The target is a resolvase/invertase-type recombinase catalytic domain-containing protein from Rhodobacterales.

Target sequence: MKYGYRRVSSVDQKLDRQVLPGDIAEANVFEEKISGARGTNRPELENVLGRLRPGDALHVYSTDRLARSTRDLLDIVERVKAAGAVLIFEKERLTFSGDNADPMSDFMLTMLGALAEMERANIRARQLEGIEIAKSRGKYRGGRKRLDRKAVWKLLDAGFGPQEVADTLRIGVASVYRIRKEGRPAGSAP

Starting binder: SHSEKFFNLMKDYVKNVKSEELEKYLKEFERRLEYFGTGEGSSQEQLNAFDFFAFIFKKFPPQ

Here is the predicted structure of the unmutated complex.
Amino acid sequence: MKYGYRRVSSVDQKLDRQVLPGDIAEANVFEEKISGARGTNRPELENVLGRLRPGDALHVYSTDRLARSTRDLLDIVERVKAAGAVLIFEKERLTFSGDNADPMSDFMLTMLGALAEMERANIRARQLEGIEIAKSRGKYRGGRKRLDRKAVWKLLDAGFGPQEVADTLRIGVASVYRIRKEGRPAGSAP
Amino acid sequence: SHSEKFFNLMKDYVKNVKSEELEKYLKEFERRLEYFGTGEGSSQEQLNAFDFFAFIFKKFPPQ
């Protein structure tokens, strides 16, 4: 079965040019609105991903209409492949499939995996560097919860576990668990 | 390391793709490759770089 997924902004809803194949039934097109109140949840994406069965196809216009980061894109691609389905990006003309040997798909997945791991390492390195600079200037006090919440979520979204986050930011691991339980702050992006 | 794996994949790609047309994009390819390797920039900027690489690989398929 063919499914579609769109993320539309409230500004461009009338002029949205996310062209999907015309043979996708309207009931199989899932739309997410980009509106600010609770910003980060994607219930329509979770819904369509949960419907995928072997032989199904999920059509999206572009990678940036589906994923928030290279890590997020990798995670979504792996979920589609694990369902035995195919993920198709119309703008990039890019296809990811788990069922058939496709050298282009395999190459792009290898690259995406390497990019996601490098992004993870660089995010951690930048956090450590920022802490070191603040210490050399006498500005870093440690334990400031407002600053820590954004940094905590940036590292969690990069795929670090709670202890790794705590070690990197030099905060208690209990604080990391509490912040994760509180949920991602409104208006934050990974 | 994962950075070495990434850059080795890209070096092999450029070496193995025998297309003179790719040279029109090499400056931009190398710039995005180095920028992406630093981890600097927003998540949107990193997805835009991935989209550029996808465009290049579609136009000049790897072996």

All structures and outcomes here are computed, so stronger and weaker refer to predictions, not measurements.

Problem: In round 1, the starting binder is the template, the best design so far. What does P62G do in its C-terminal loop?

Solution: The modelled interaction gets weaker, and the template stays. Binder Pro62 rests against target Met104 and Phe107, while the glycine variant cannot be placed reliably. Losing proline's ring probably costs both nonpolar contact and backbone stiffness.

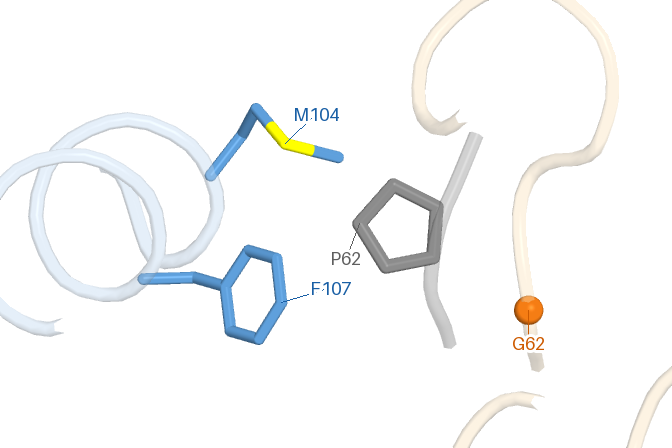
P62G beside target Met104 and Phe107, with the old side chain gray, the new residue orange and the target's residues blue. These views use one predicted model apiece and draw its polar contacts as dashes; the text follows the consensus of the predictions, so the two can differ.

Problem: What follows from H2I+L47F, in the binder's first and third helices?

Solution: The pair weakens the modelled interaction and is dropped. In the template, His2 meets target Glu117, and Leu47 nestles among target Arg68, Ser69, Thr70 and Leu73. The variant has no dependable pose. Isoleucine may be a poor neighbour for glutamate, or phenylalanine too bulky for its site, but the effects cannot be separated.

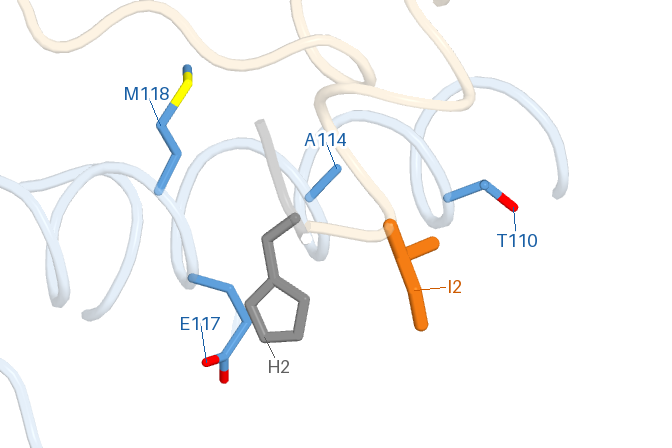
H2I laid onto the template's pose, near target Ala114, Glu117 and Met118.

Problem: How does the binder fare with F36L+K58N, in its second and third helices?

Solution: The modelled interaction gets much stronger, and both mutations enter the template. Binder Phe36 lay against target Leu115 and Met118, whereas Leu36 makes a backbone hydrogen bond to target Asn122. Binder Lys58 only grazed target Glu92 and Arg93; Asn58 hydrogen-bonds to the backbone of the former and leans on the latter. A short, neutral amide plausibly suits this strand better than a positive charge beside arginine.

Elsewhere, binder Phe6 and Phe53 reach target Phe107, and binder Phe29 reaches target Met111. Neither mutation can take the credit alone.

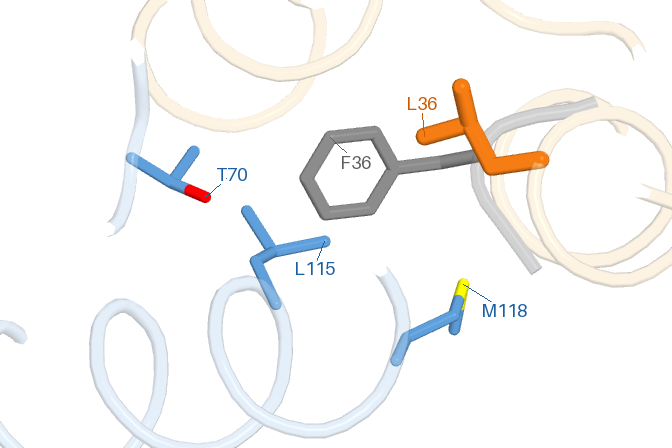
F36L with target Thr70, Leu115 and Met118.

Problem: What happens when L47N puts an amide on the binder's third helix?

Solution: The result is a weaker modelled interaction, so leucine stays. Binder Leu47 touched target Arg68, Ser69, Thr70 and Leu73, but Asn47 finds no lasting partner, and the binder sits differently. A polar group of similar size apparently cannot replace leucine's nonpolar packing.

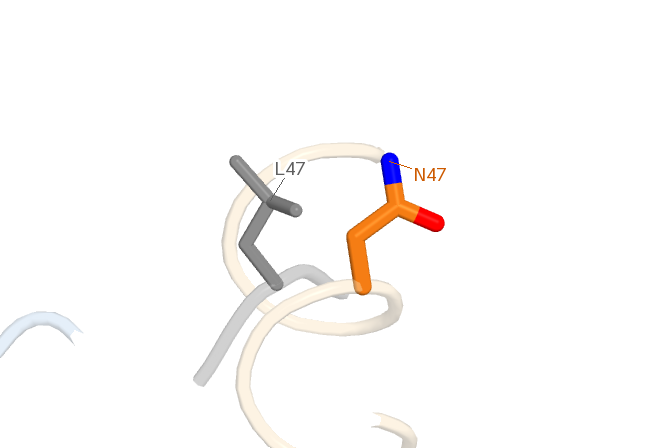
L47N with the old binder laid onto the new pose and no target residue near enough to draw.

Problem: What is the effect of S1L, at the binder's N-terminus?

Solution: The modelled interaction weakens, and the mutation is set aside. Binder Ser1 brushed target Glu117, and Leu1 is just as marginal against target Met118. The cost may lie next door, where binder His2 loses its contact with target Gly113 and its hydrogen bonding to target Glu117.

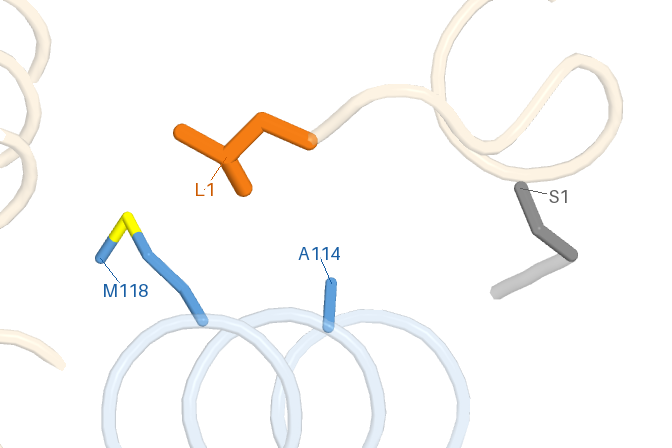
S1L near target Ala114 and Met118, with the old binder laid onto the new pose.

Problem: F6G+F50W removes a ring from the binder's first helix and enlarges one on its third. What results?

Solution: The modelled interaction becomes much weaker, leaving the template as it was. Binder Phe6 covered target Phe107, Thr110 and Met111, while Gly6 scarcely reaches the last two. Binder Trp50 keeps most of Phe50's hydrophobic partners but trades target Leu94 for Thr63. Binder Met10 also parts from target Phe107, and binder Asp51 from target Glu92. Glycine may leave a gap and loosen the helix, and tryptophan may crowd its pocket.

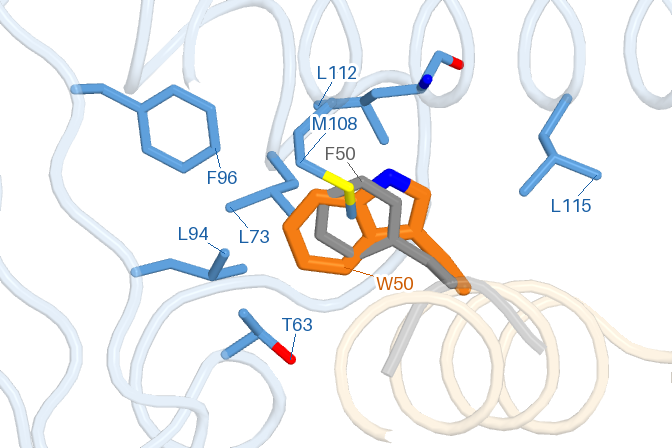
F50W among target Thr63, Leu73, Leu94, Phe96, Met108, Leu112 and Leu115.

Problem: Where does F53A, on the binder's third helix, take the design?

Solution: It strengthens the modelled interaction and joins the template. Binder Phe53 touched target Phe107, Met108 and Met111, and Ala53 still reaches both methionines. Binder Pro62 now settles against target Met104 and Phe107, although binder Phe50 loses target Met111. The ring may have been more bulk than this spot needs, and alanine also favors a helix.

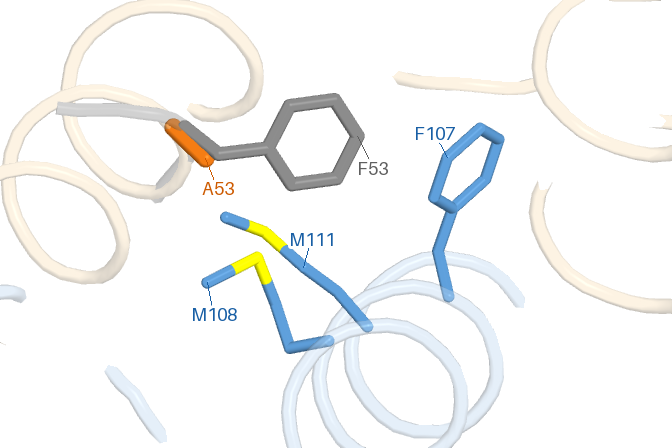
F53A with target Phe107, Met108 and Met111.

Problem: What does L47V do on the same helix?

Solution: The modelled interaction gets weaker, and Leu47 is kept. Of leucine's target partners, Arg68, Ser69, Thr70 and Leu73, valine retains only Ser69. A new contact between binder Phe6 and target Ala114 does not compensate. Valine is nonpolar but shorter, so reach and shape seem to matter here too.

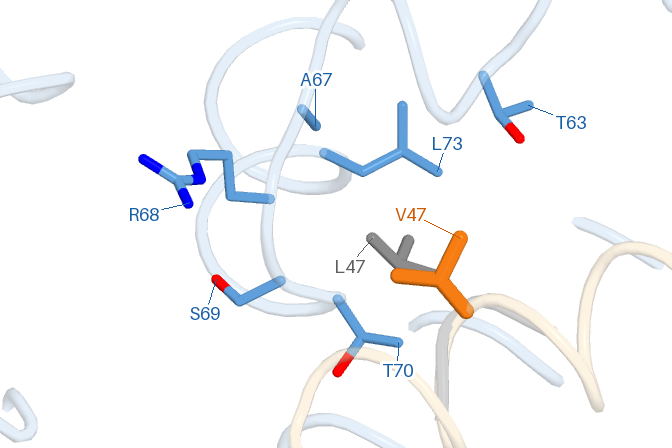
L47V beside target Arg68, Ser69, Thr70 and Leu73.

Problem: How does A54I+Q63F, in the binder's third helix and at its C-terminus, compare with the template?

Solution: Its modelled interaction is much weaker, and neither mutation is kept. Binder Ile54 meets the same target residues as Ala54, namely Glu92, Leu94 and Met108. Binder Phe63 lies on target Pro103 and Met104, where Gln63 only skimmed Pro103.

Some contacts appear elsewhere, but binder Met10 and Tyr13 both lose target Phe107, and binder Phe50 loses target Thr63. Added bulk at either site may shift the binder out of its fit.

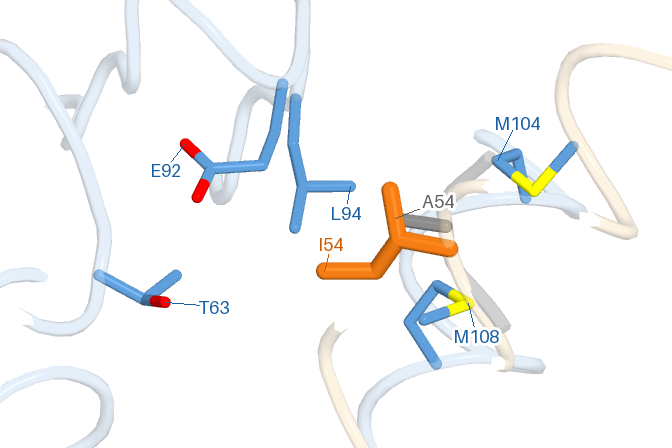
A54I with target Glu92, Leu94, Met104 and Met108.

Problem: What comes of F6I, on the binder's first helix?

Solution: A stronger modelled interaction makes this the new template. Binder Phe6 contacted target Thr110 and Met111, while Ile6 spans target Met111, Ala114, Leu115 and Met118. The branched aliphatic chain seems to fit this nonpolar helix face better. Binder Met10 gains target Met111, and binder His2 gains target Met118 while giving up Gly113, Ala114 and a backbone hydrogen bond to Glu117.

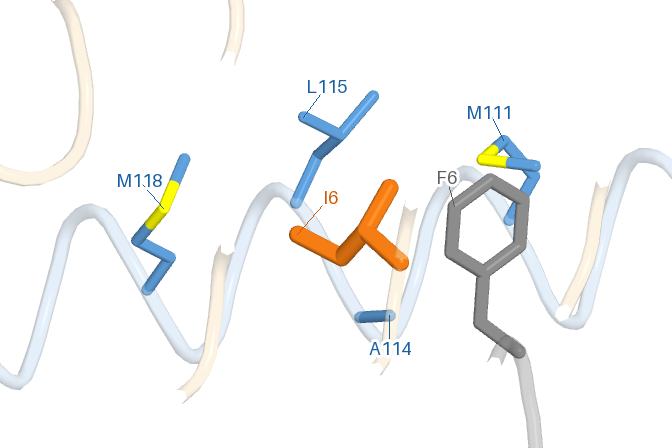
F6I against target Met111, Ala114, Leu115 and Met118, with the old binder laid onto the new pose.

Problem: What happens with M10G+S43N, in the binder's first and third helices?

Solution: The modelled interaction is about the same, so the template stands. Binder Gly10 all but loses Met10's contacts with target Phe107 and Met111. Binder Asn43 stays against target Ser69 but lacks Ser43's hydrogen bond to target Glu119. Gains elsewhere may offset this: binder Tyr13 and Phe29 reach target Met104 and Met111 respectively, and binder Gln44 hydrogen-bonds to target Asp64.

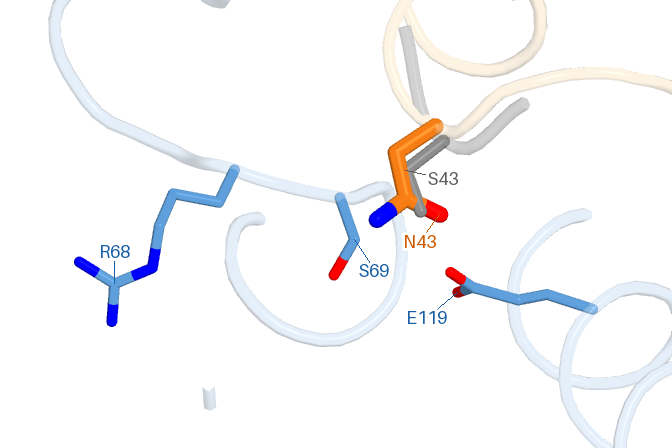
S43N near target Arg68, Ser69 and Glu119.

Problem: What is the effect of Q44I+F50W, both on the binder's third helix?

Solution: The modelled interaction comes out weaker, and the pair is discarded. Binder position 44 stays peripheral, grazing target Arg68 instead of Asp64. Binder Trp50 keeps all of Phe50's partners, adds target Phe96 and Met111, and hydrogen-bonds to the backbone of target Met108. Binder Ala54 shifts from target Leu94 to Glu92. These contacts do not readily explain the loss, and either mutation could be responsible.

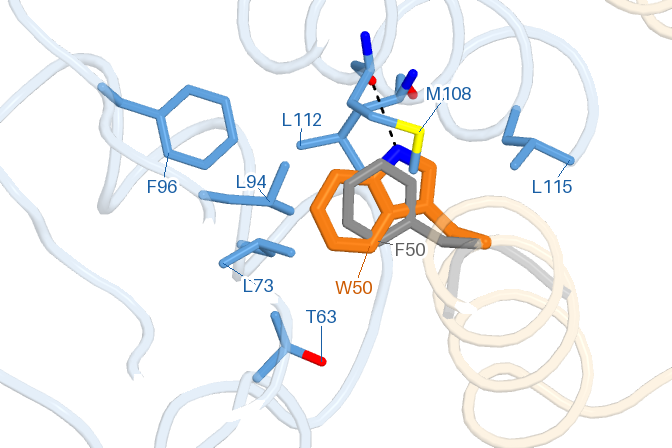
F50W surrounded by target Leu73, Leu94, Phe96, Met108, Leu112 and Leu115.

Problem: How does the design respond to A54T, on the binder's third helix?

Solution: The modelled interaction holds roughly steady, and Ala54 remains. Threonine keeps alanine's contact with target Leu94 and adds Glu92, while binder Phe50 loses target Thr63. There appears to be room for a slightly larger neutral residue, but no reward for it.

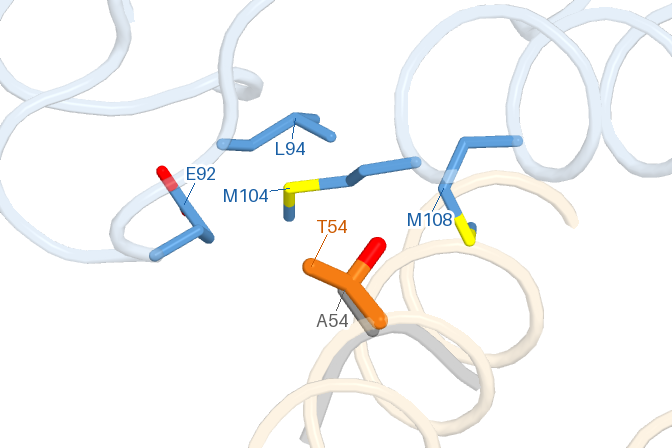
A54T beside target Glu92, Leu94, Met104 and Met108.

Problem: What does A54E do at the same position?

Solution: It makes the modelled interaction much weaker and is not kept. Binder Ala54 sat against target Leu94, but the glutamate variant yields no trustworthy placement. A likely reason is that it pushes a larger, negative side chain against a hydrophobic patch, close to the target's own negative Glu92.

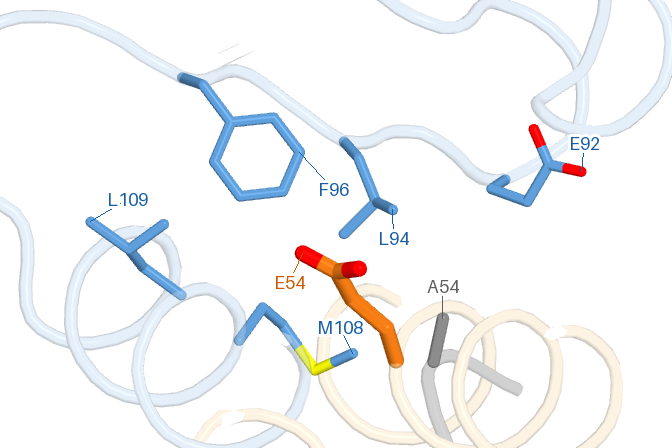
A54E laid onto the template's pose, near target Glu92, Leu94, Phe96 and Met108.

Problem: What follows from Q46F+N58Q, toward opposite ends of the binder's third helix?

Solution: The modelled interaction is essentially unchanged, and the template stays. Binder Phe46 keeps Gln46's contact with target Glu119 and adds Leu115 and Met118. Binder Gln58 preserves what Asn58 did, also hydrogen-bonding to the backbone of target Arg93 and touching target Met104. The contacts alone do not show why these additions bring no net gain.

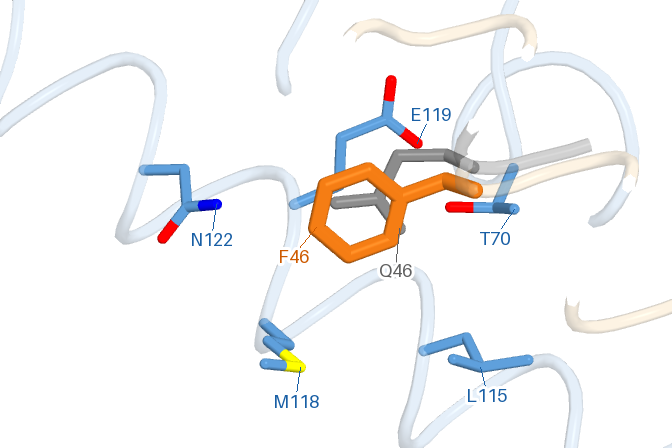
Q46F with target Leu115, Met118, Glu119 and Asn122.

Problem: How does the binder fare with L36P, in its second helix?

Solution: A much weaker modelled interaction leaves Leu36 in place. That leucine touches target Met118 and makes a backbone hydrogen bond to target Asn122, whereas Pro36 has no persistent contact. Proline lacks an amide hydrogen and restricts the backbone, so it probably distorts this part of the helix.

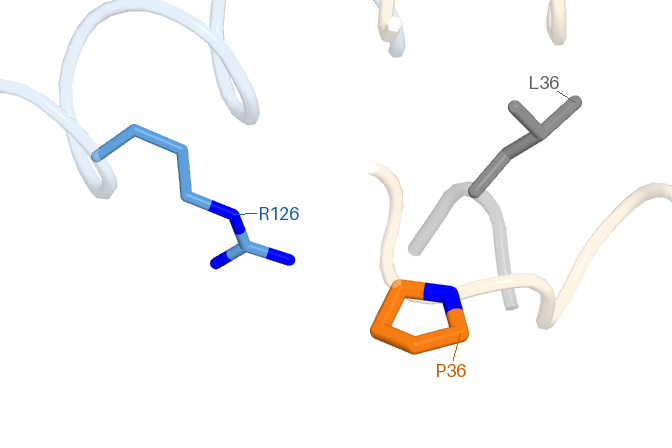
L36P near target Arg126, with the old binder laid onto the new pose.

Problem: What results from S43T+L47V, a turn apart on the binder's third helix?

Solution: The modelled interaction gets weaker, and the template is retained. Binder Thr43 still touches target Ser69 but hydrogen-bonds to the backbone of target Arg68 instead of to Glu119. Binder Val47 keeps target Ser69 and Thr70 and gains Asp64, but loses Arg68 and Leu73. Binder Phe57 also loses target Phe107. Since L47V alone weakened the prediction in round 8, valine plausibly contributes, while threonine's share is unknown.

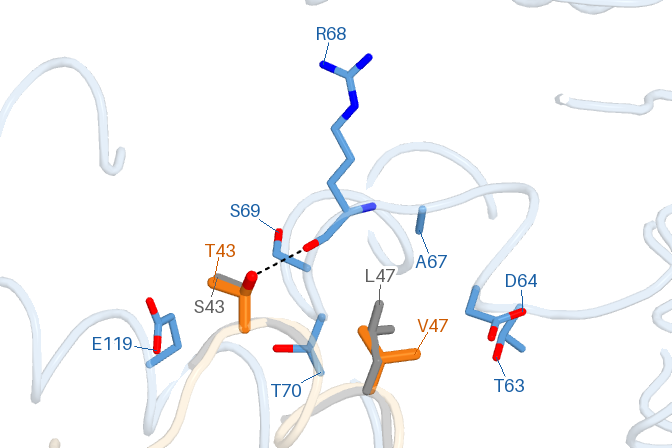
S43T+L47V with target Asp64, Arg68, Ser69, Thr70 and Glu119.

The best design overall carries F6I+F36L+F53A+K58N, and its modelled interaction is much stronger than the starting binder's.

Final binder: SHSEKIFNLMKDYVKNVKSEELEKYLKEFERRLEYLGTGEGSSQEQLNAFDFAAFIFNKFPPQ

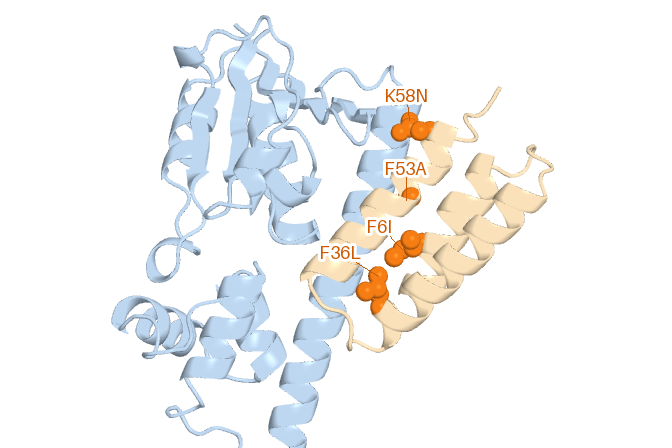
The whole final complex, with the target pale blue, the binder pale orange and side chains that differ from the start as orange spheres.

The predictions favor a binder that covers the target's nonpolar helix face, from Phe107 to Met118, with well-fitted hydrophobic side chains. On the binder, that means isoleucine at 6, phenylalanine at 50 and 57, and small residues at 53 and 54. Binder position 47 prefers leucine, which reaches from target Arg68 to Leu73.

Around this core, the favored design makes hydrogen bonds: binder Asn58 to the backbone of target Glu92, binder Ser43 and Asp51 to target Glu119 and Thr63, and the backbone of binder Leu36 and Gly39 to target Asn122 and Arg126.

In the binder, the predictions argue against glutamate at 54, proline at 36, asparagine or valine at 47, glycine at 62 and leucine at 1. Tryptophan at 50 is also suspect, though it appears only alongside other mutations. Throughout, they favor a close fit over added bulk.